Reading the interface of a nanobody and a tetratricopeptide repeat protein

The starting design is a 120-residue nanobody that lays its CDR3 loop and part of its framework against the helices of a tetratricopeptide repeat protein from a Marinimicrobia bacterium. Every structure and binding effect here is computed, and none is measured.

Target: MRTIKTLLLTSVTILLLVGCQDKPDRHFELGNWYYEKGLYDDAILEYRDVVRMMSSNLASMPREQLNTVAKAHYNLAVSYVQKGWMDEARREADTAFSLWPSDDNRELVLKLKDPQQ

Starting design: QVQLQESGGGLVQAGGSLRLSCAASGSTFSIQIMGWYRQAPGKQRELVAAIYSDGTTNYANSVKGRFTISRDNAANTVYLQMNSLKPEDTAVYYCNVVKREDSGYIKLYWGQGTQVTVSS

Predicted structure:
């Protein structure tokens, strides 16, 4: 028979092992996988986790990780377009370009601009 | 690179029907999502309908029951059958394709747009 103490210790150990593997690149790849399956709500959650995990450390972030955060904002923007959330999509595209001023990110900002601008 | 060509727009009386078509060409392997958006003057571009490679569909509430999206995967073509048209449906309709690039970006491609005008 399990005891409450045994269950709690097992749960803490599992959480610690999962936390050691819980990196932004993993969430980004899983988000892309969900997106390719048409599971946009799940994709959005994963991309938001990338952003959430890294938001407090942007100034000190290695360039490779900063590129990943910007790609997460990019793919969030695209996911919001599929949901019809155009204002949110434009904000995420602006953020992606601000973090990583690449041709791809600039192109997305321009594609999502209100034609009246 | 994906190139999109819309057709089928025009002027129609309220209550009438139109069928839009959009053919994708170029690097069309593994297109995941095809769809239709519309933009009326002074308004934001809005989703009308999307269809996934597995045939799952998503419709804006304003068009449910009146519009039907379909795709021909062999021809890389998406269709929008628009029935019971209303003056509020007047807009430029844009074909949209979504394809994942090897770089990890989920790329959007837009057609040039086709005008739909519904007279009262």

Numbering runs sequentially along each chain, without an antibody scheme. In CDR3, Ile106 and Leu108 cover a patch formed by the target's Tyr35, Val78 and Val81. Nearby, Arg100 pairs with target Glu36, and Lys107 with target Asp104 and Glu107. All mutations are in the nanobody, each made on the best design so far, called the parent.

Problem: Does I33W with Y105W compromise recognition of the target?

Solution: No, predicted recognition improves, and this mutant becomes the parent. Trp33 keeps target Gln82 but leaves Tyr35 and Tyr40, while Trp105 keeps target Lys71 and Tyr74 but leaves Asp104. The gain may lie elsewhere, since framework Arg45 now hydrogen-bonds to the target's backbone. Neither mutation can be credited alone.

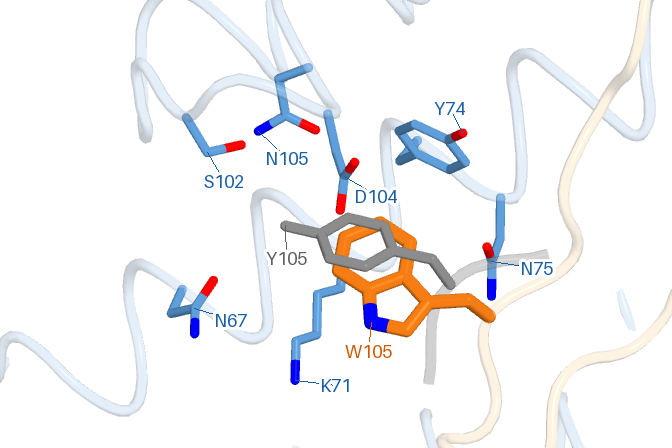
Y105W is shown near target Lys71, Tyr74 and Asp104, with the old side chain gray, the new one orange and target residues blue. Throughout, dashed lines are the polar contacts of just the one model drawn; a bond that most other predictions lack is treated as absent in the text.

Problem: Characterise the effect of R100Q with K107G on binding.

Solution: Very unfavourable: predicted binding suffers greatly. The mutant cannot be placed reliably on the target, plausibly because the charges that paired with target Glu36 and Asp104 are both gone.

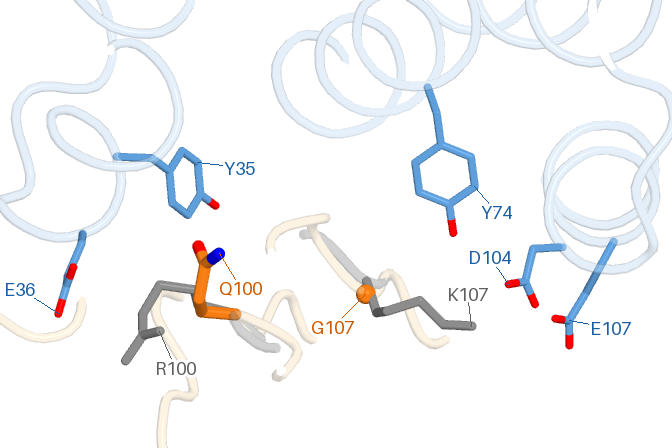
R100Q and K107G are laid onto the parent's pose near target Glu36, Asp104 and Glu107.

Problem: Might the G104R and L108F mutant bind more poorly?

Solution: Yes, much poorer binding is expected. Arg104 adds a salt bridge to target Asp25, and Phe108 still covers target Val78 and Val81, but framework Tyr37 loses its hydrogen bond to that Val81. The added bulk may disturb the fit.

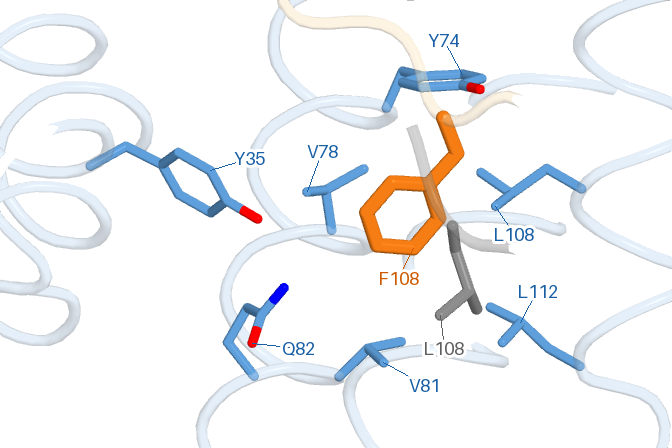
L108F is shown beside target Tyr74, Val78 and Val81.

Problem: Is the I106L mutant a stronger binder than the parent?

Solution: Yes, it is predicted to be stronger, and it becomes the parent. Leu106 touches the same target residues, Tyr35, Asn75 and Val78, and recovers a backbone hydrogen bond to Asn75 that the starting design had. Moving the side chain's branch away from the backbone may ease that approach.

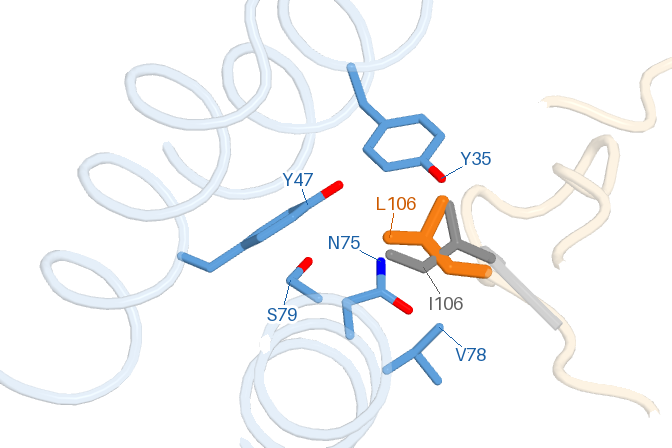
I106L is shown among target Tyr35, Asn75 and Val78.

Problem: Does W33I with K107G compromise recognition?

Solution: Yes, predicted recognition is severely compromised, and no dependable pose emerges. Gly107 cannot keep lysine's salt bridge to target Asp104 and may loosen the loop, though removing Trp33 from target Gln82 could also contribute.

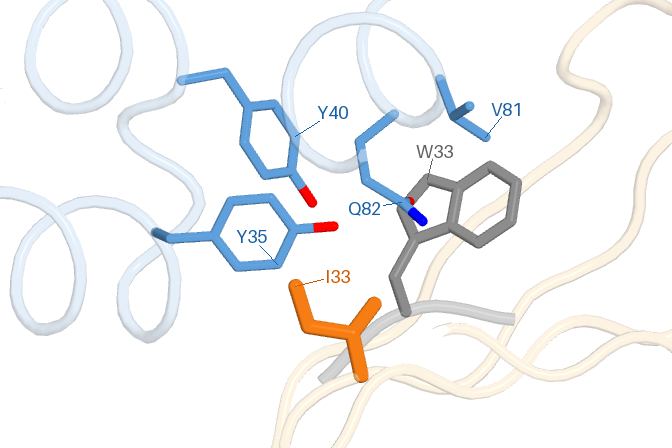
W33I is shown near target Tyr35, Tyr40 and Gln82.

Problem: Characterise the effect of W33Y with L106Q.

Solution: Neutral: computed binding is about the same, and the parent stays. Both residues keep their packing, with Tyr33 adding a hydrogen bond to the backbone of target Gln82, and Gln106 bonding to target Ser79 and Gln82. These bonds may only repay the cost of taking polar groups out of water.

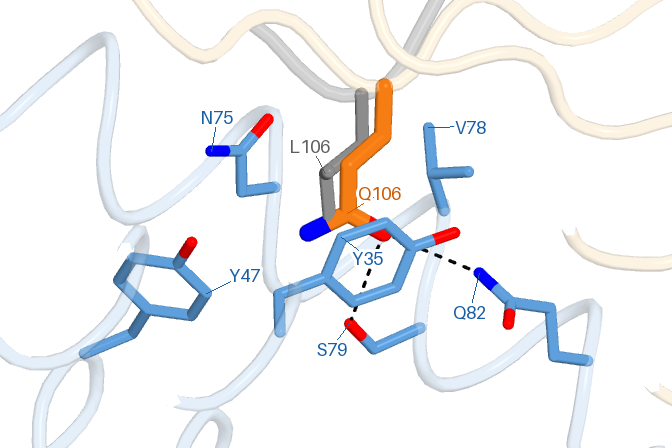
L106Q is shown with target Tyr35, Ser79 and Gln82.

Problem: Might the Y52N mutant bind more poorly?

Solution: Yes, far poorer binding is expected. In CDR2, Tyr52 rests against target Tyr40 and hydrogen-bonds to Gln82. The shorter Asn52 bonds instead to the backbone of target Glu36, apparently a poor substitute for the ring and its hydroxyl.

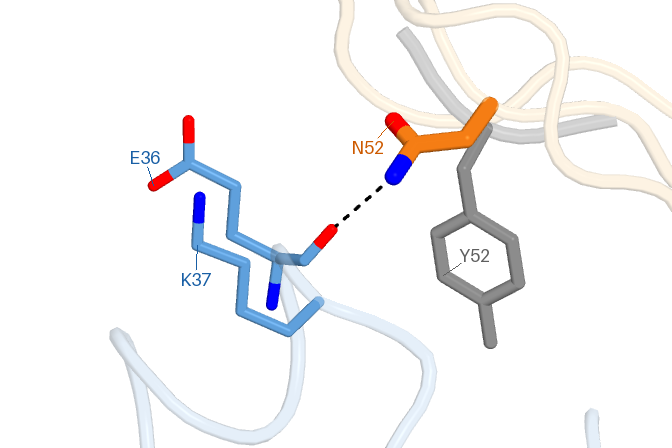
Y52N is shown near target Glu36 and Lys37, with the parent laid onto the new pose.

Problem: Is the G104N mutant a stronger binder than the parent?

Solution: No, it is predicted to be far weaker. Asn104 keeps glycine's backbone bond to target Asn75 and reaches Phe28, but the binder's Val98 and Arg100 lose packing against target Gln82 and Glu36. A side chain here may displace the loop.

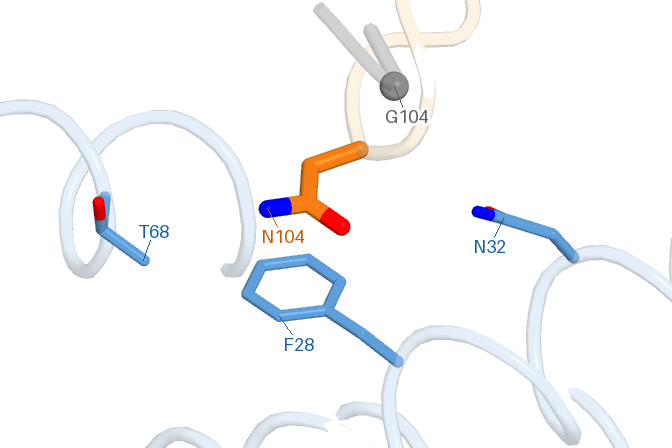
G104N is shown near target Phe28 and Asn32, with the parent laid onto the new pose.

Problem: Does Y52V with W105F compromise recognition?

Solution: Yes, modelled recognition falls sharply, leaving the pose uncertain. Losing Tyr52 from target Tyr40 is a likely cause, given Y52N, but the smaller ring at 105, where tryptophan met target Lys71 and Asp104, may share the blame.

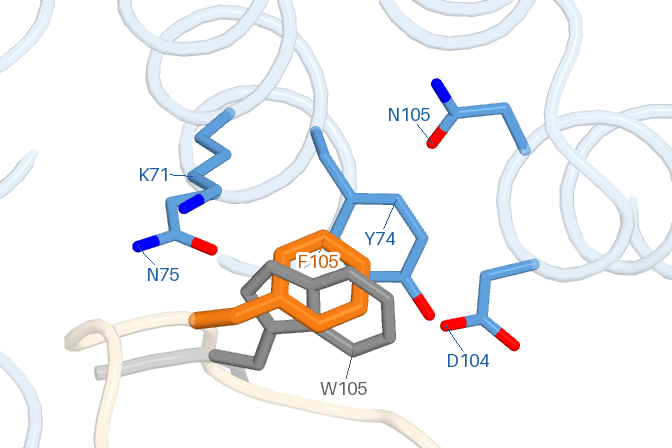
W105F is shown beside target Lys71, Tyr74 and Asp104.

Problem: Characterise the effect of L108M.

Solution: Very unfavourable: predicted binding drops steeply. Met108 still covers target Val78 and Val81, yet framework Tyr37 and Leu47 lose touch with target Met86 and Gly84. Leucine's compact shape may seat the neighbouring framework better than a long, flexible chain.

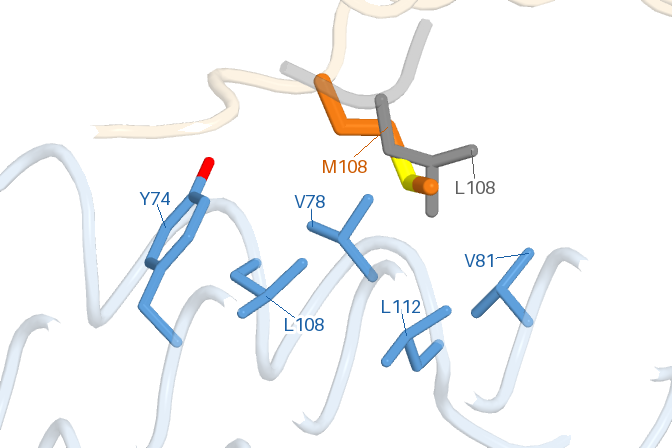
L108M is shown beside target Val78, Val81 and Leu112.

Problem: Might the W33L and R100G mutant bind more poorly?

Solution: Yes, much poorer binding is expected. Leu33 still meets target Gln82, whereas Gly100 makes no lasting contact. The lost salt bridge to target Glu36 seems the likelier cause.

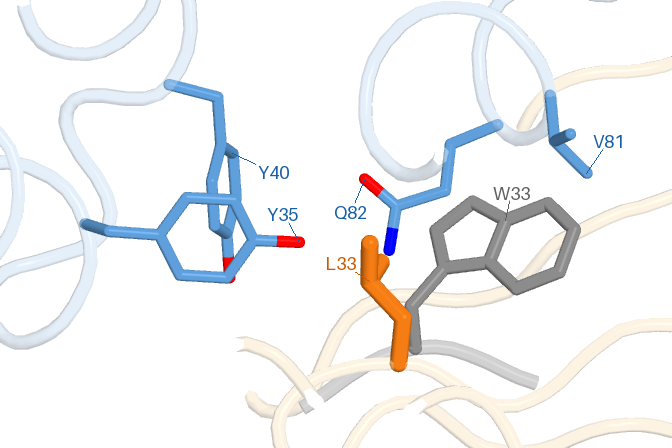
W33L is shown near target Tyr35 and Gln82.

Problem: Is the G104A and L106V mutant a stronger binder than the parent?

Solution: No, it is computed to be far weaker. Ala104 keeps its backbone bond to target Asn75, but Val106 loses both its packing and its bond there. Valine may be too short, although alanine could carry its own cost.

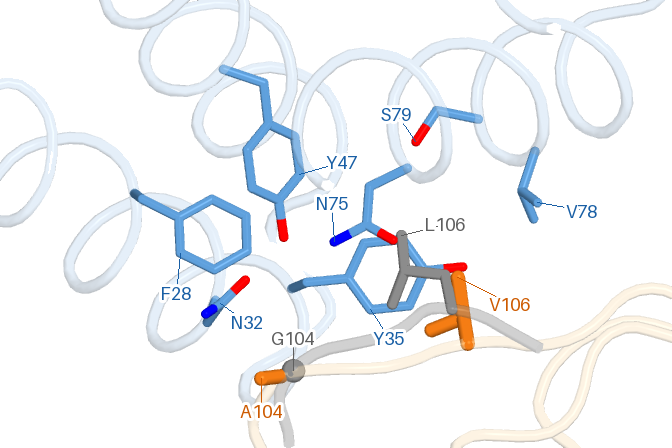
G104A and L106V are shown with target Phe28, Tyr35, Asn75 and Val78.

Problem: Does R100T with L108F compromise recognition?

Solution: Yes, predicted recognition is badly compromised, with no trustworthy placement to inspect. Threonine cannot form the salt bridge to target Glu36, and phenylalanine may crowd target Val78 and Val81.

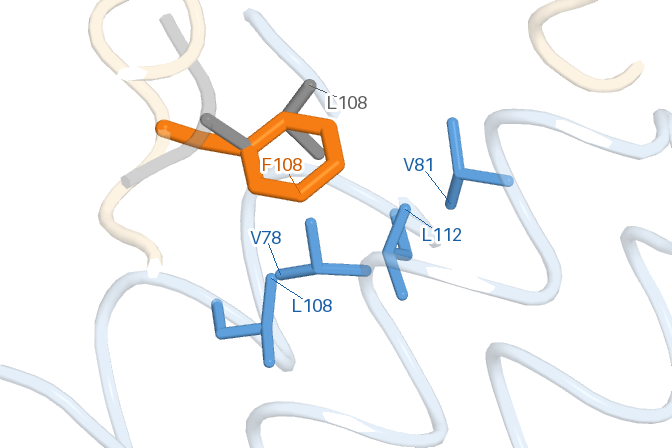
L108F is shown near target Val78, Val81 and Leu112.

Problem: Characterise the effect of Y52F with G104Q.

Solution: Very unfavourable: modelled binding suffers heavily. Phe52, lacking the hydroxyl, leaves target Tyr40 and Gln82 for Gly38. Gln104 adds bonds to target Asp25 and Asn32, while framework contacts with target Met86 and Lys113 disappear. Either mutation could be responsible.

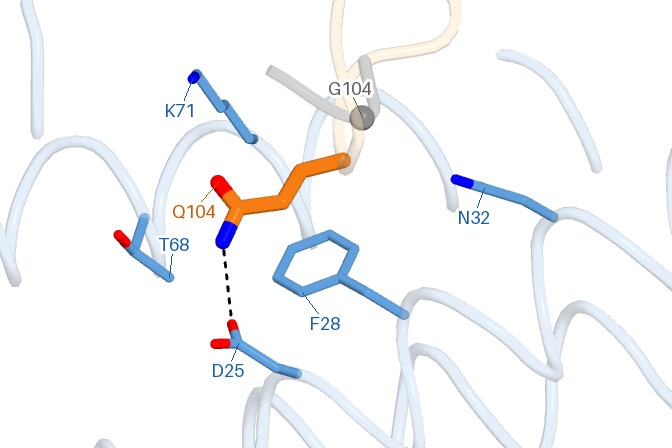
G104Q is shown near target Asp25, Phe28 and Asn32, with the parent laid onto the new pose.

Problem: Might G104R alone make the nanobody bind more poorly?

Solution: Yes, far poorer binding is expected. Unlike glycine, Arg104 reaches target Asp25, Phe28 and Thr68, but packing on target Tyr35, Gln82 and Met86 is rearranged or lost. Even a new salt bridge apparently cannot pay for the disturbance.

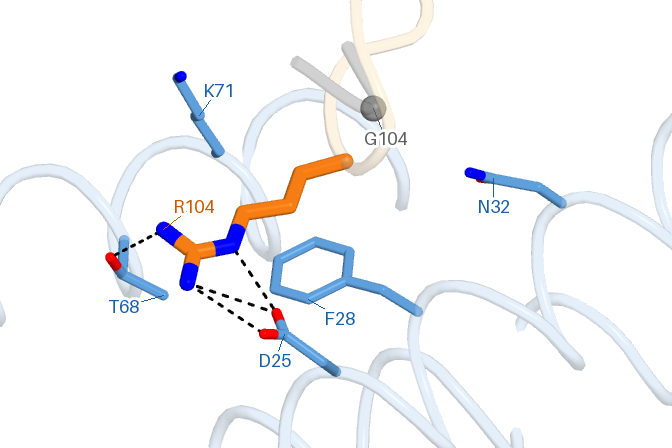
G104R is shown near target Asp25, Phe28 and Thr68, with the parent laid onto the new pose.

Problem: Is the Y52R and L106I mutant a stronger binder than the parent?

Solution: No, it is predicted to be much weaker. Arg52 trades target Tyr40 and Gln82 for Glu36 and Lys37, and Ile106 loses target Asn75 and Val78. The nanobody shifts, suggesting that the old contacts help fix its position.

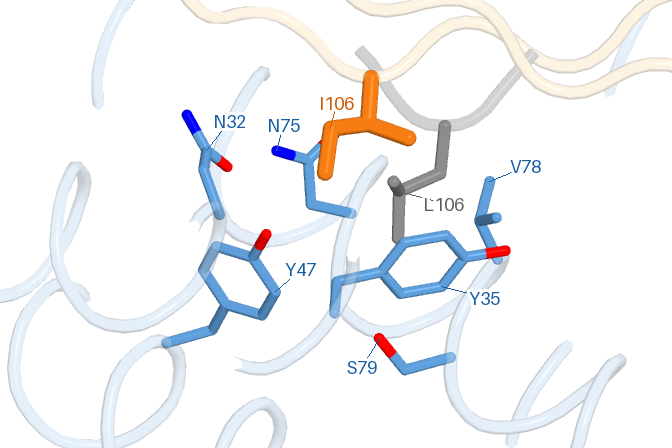
L106I is shown among target Asn32, Tyr35, Asn75 and Val78.

Problem: Does G104L compromise recognition?

Solution: Yes, computed recognition is greatly compromised. Leu104 adds packing against target Phe28 and Lys71, while framework Arg45 loses bonds to the backbone of target Leu112 and Lys113. Polar, charged and greasy replacements all fare badly, so the loop probably needs glycine's small size or backbone freedom.

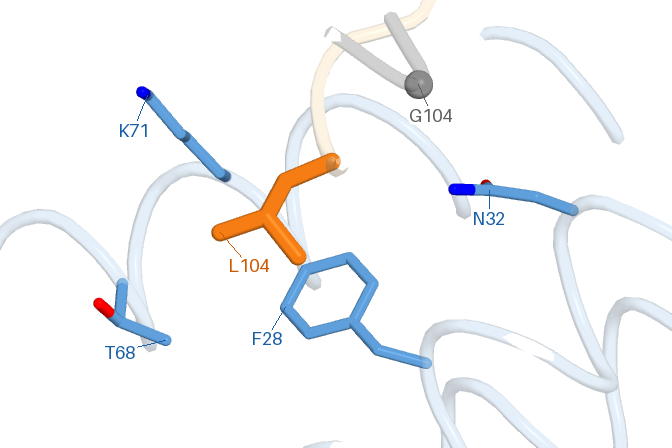
G104L is shown beside target Phe28 and Lys71.

Problem: Characterise the effect of W105Y with K107R.

Solution: Favourable: predicted binding improves, and both mutations are carried forward. Tyr105 keeps target Lys71 and Asp104 and adds Tyr74. Arg107 retains the salt bridge to target Asp104, adds one to Glu107 and hydrogen-bonds to Tyr74. Its broad charged group may suit this acidic patch, though the credit cannot be divided.

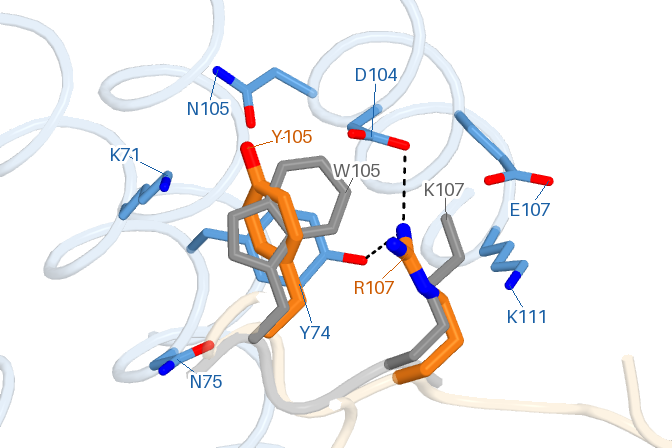
W105Y and K107R are shown with target Lys71, Tyr74, Asp104 and Glu107.

Problem: Might the W33Y and E101S mutant bind more poorly?

Solution: No; it is expected to bind better, and both mutations are kept. Tyr33 in CDR1 rests on target Gln82 as tryptophan did, and neither Glu101 nor Ser101 in CDR3 holds a steady contact. The contacts do not explain this gain.

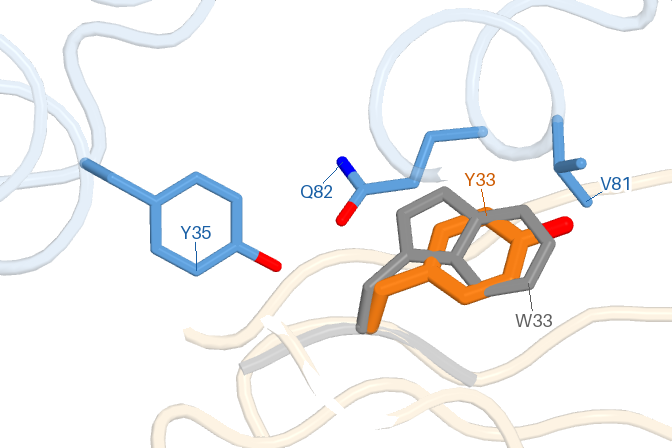
W33Y is shown near target Tyr35, Val81 and Gln82.

This mutant is the best design overall, predicted to bind far better than the start. Its net mutations are I33Y, E101S, I106L and K107R.

Final design: QVQLQESGGGLVQAGGSLRLSCAASGSTFSIQYMGWYRQAPGKQRELVAAIYSDGTTNYANSVKGRFTISRDNAANTVYLQMNSLKPEDTAVYYCNVVKRSDSGYLRLYWGQGTQVTVSS

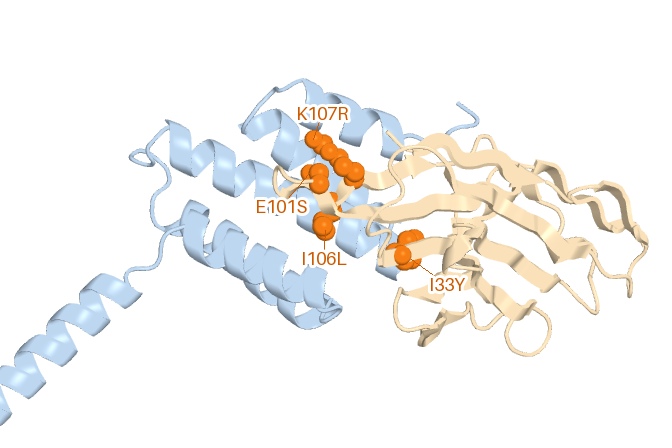
The final complex shows the target in pale blue and the nanobody in pale orange, with side chains that differ from the start as orange spheres.

What, then, does this target want? The predictions favour a CDR3 with leucines at 106 and 108 over the target's Tyr35, Val78 and Val81, and with the backbones of Gly104 and Leu106 bonded to target Asn75. They favour positive charge on either side, Arg100 for target Glu36 and Arg107 for target Asp104, although that evidence comes from paired mutations. Tyr52 suits target Tyr40 and Gln82, while tyrosine or tryptophan can serve at binder positions 33 and 105.

The predictions disfavour a side chain at binder position 104, methionine and probably phenylalanine at 108, replacing Tyr52, and removing either positive charge. They also suggest caution over any new contact that costs framework Tyr37 or Arg45 its hold on the target.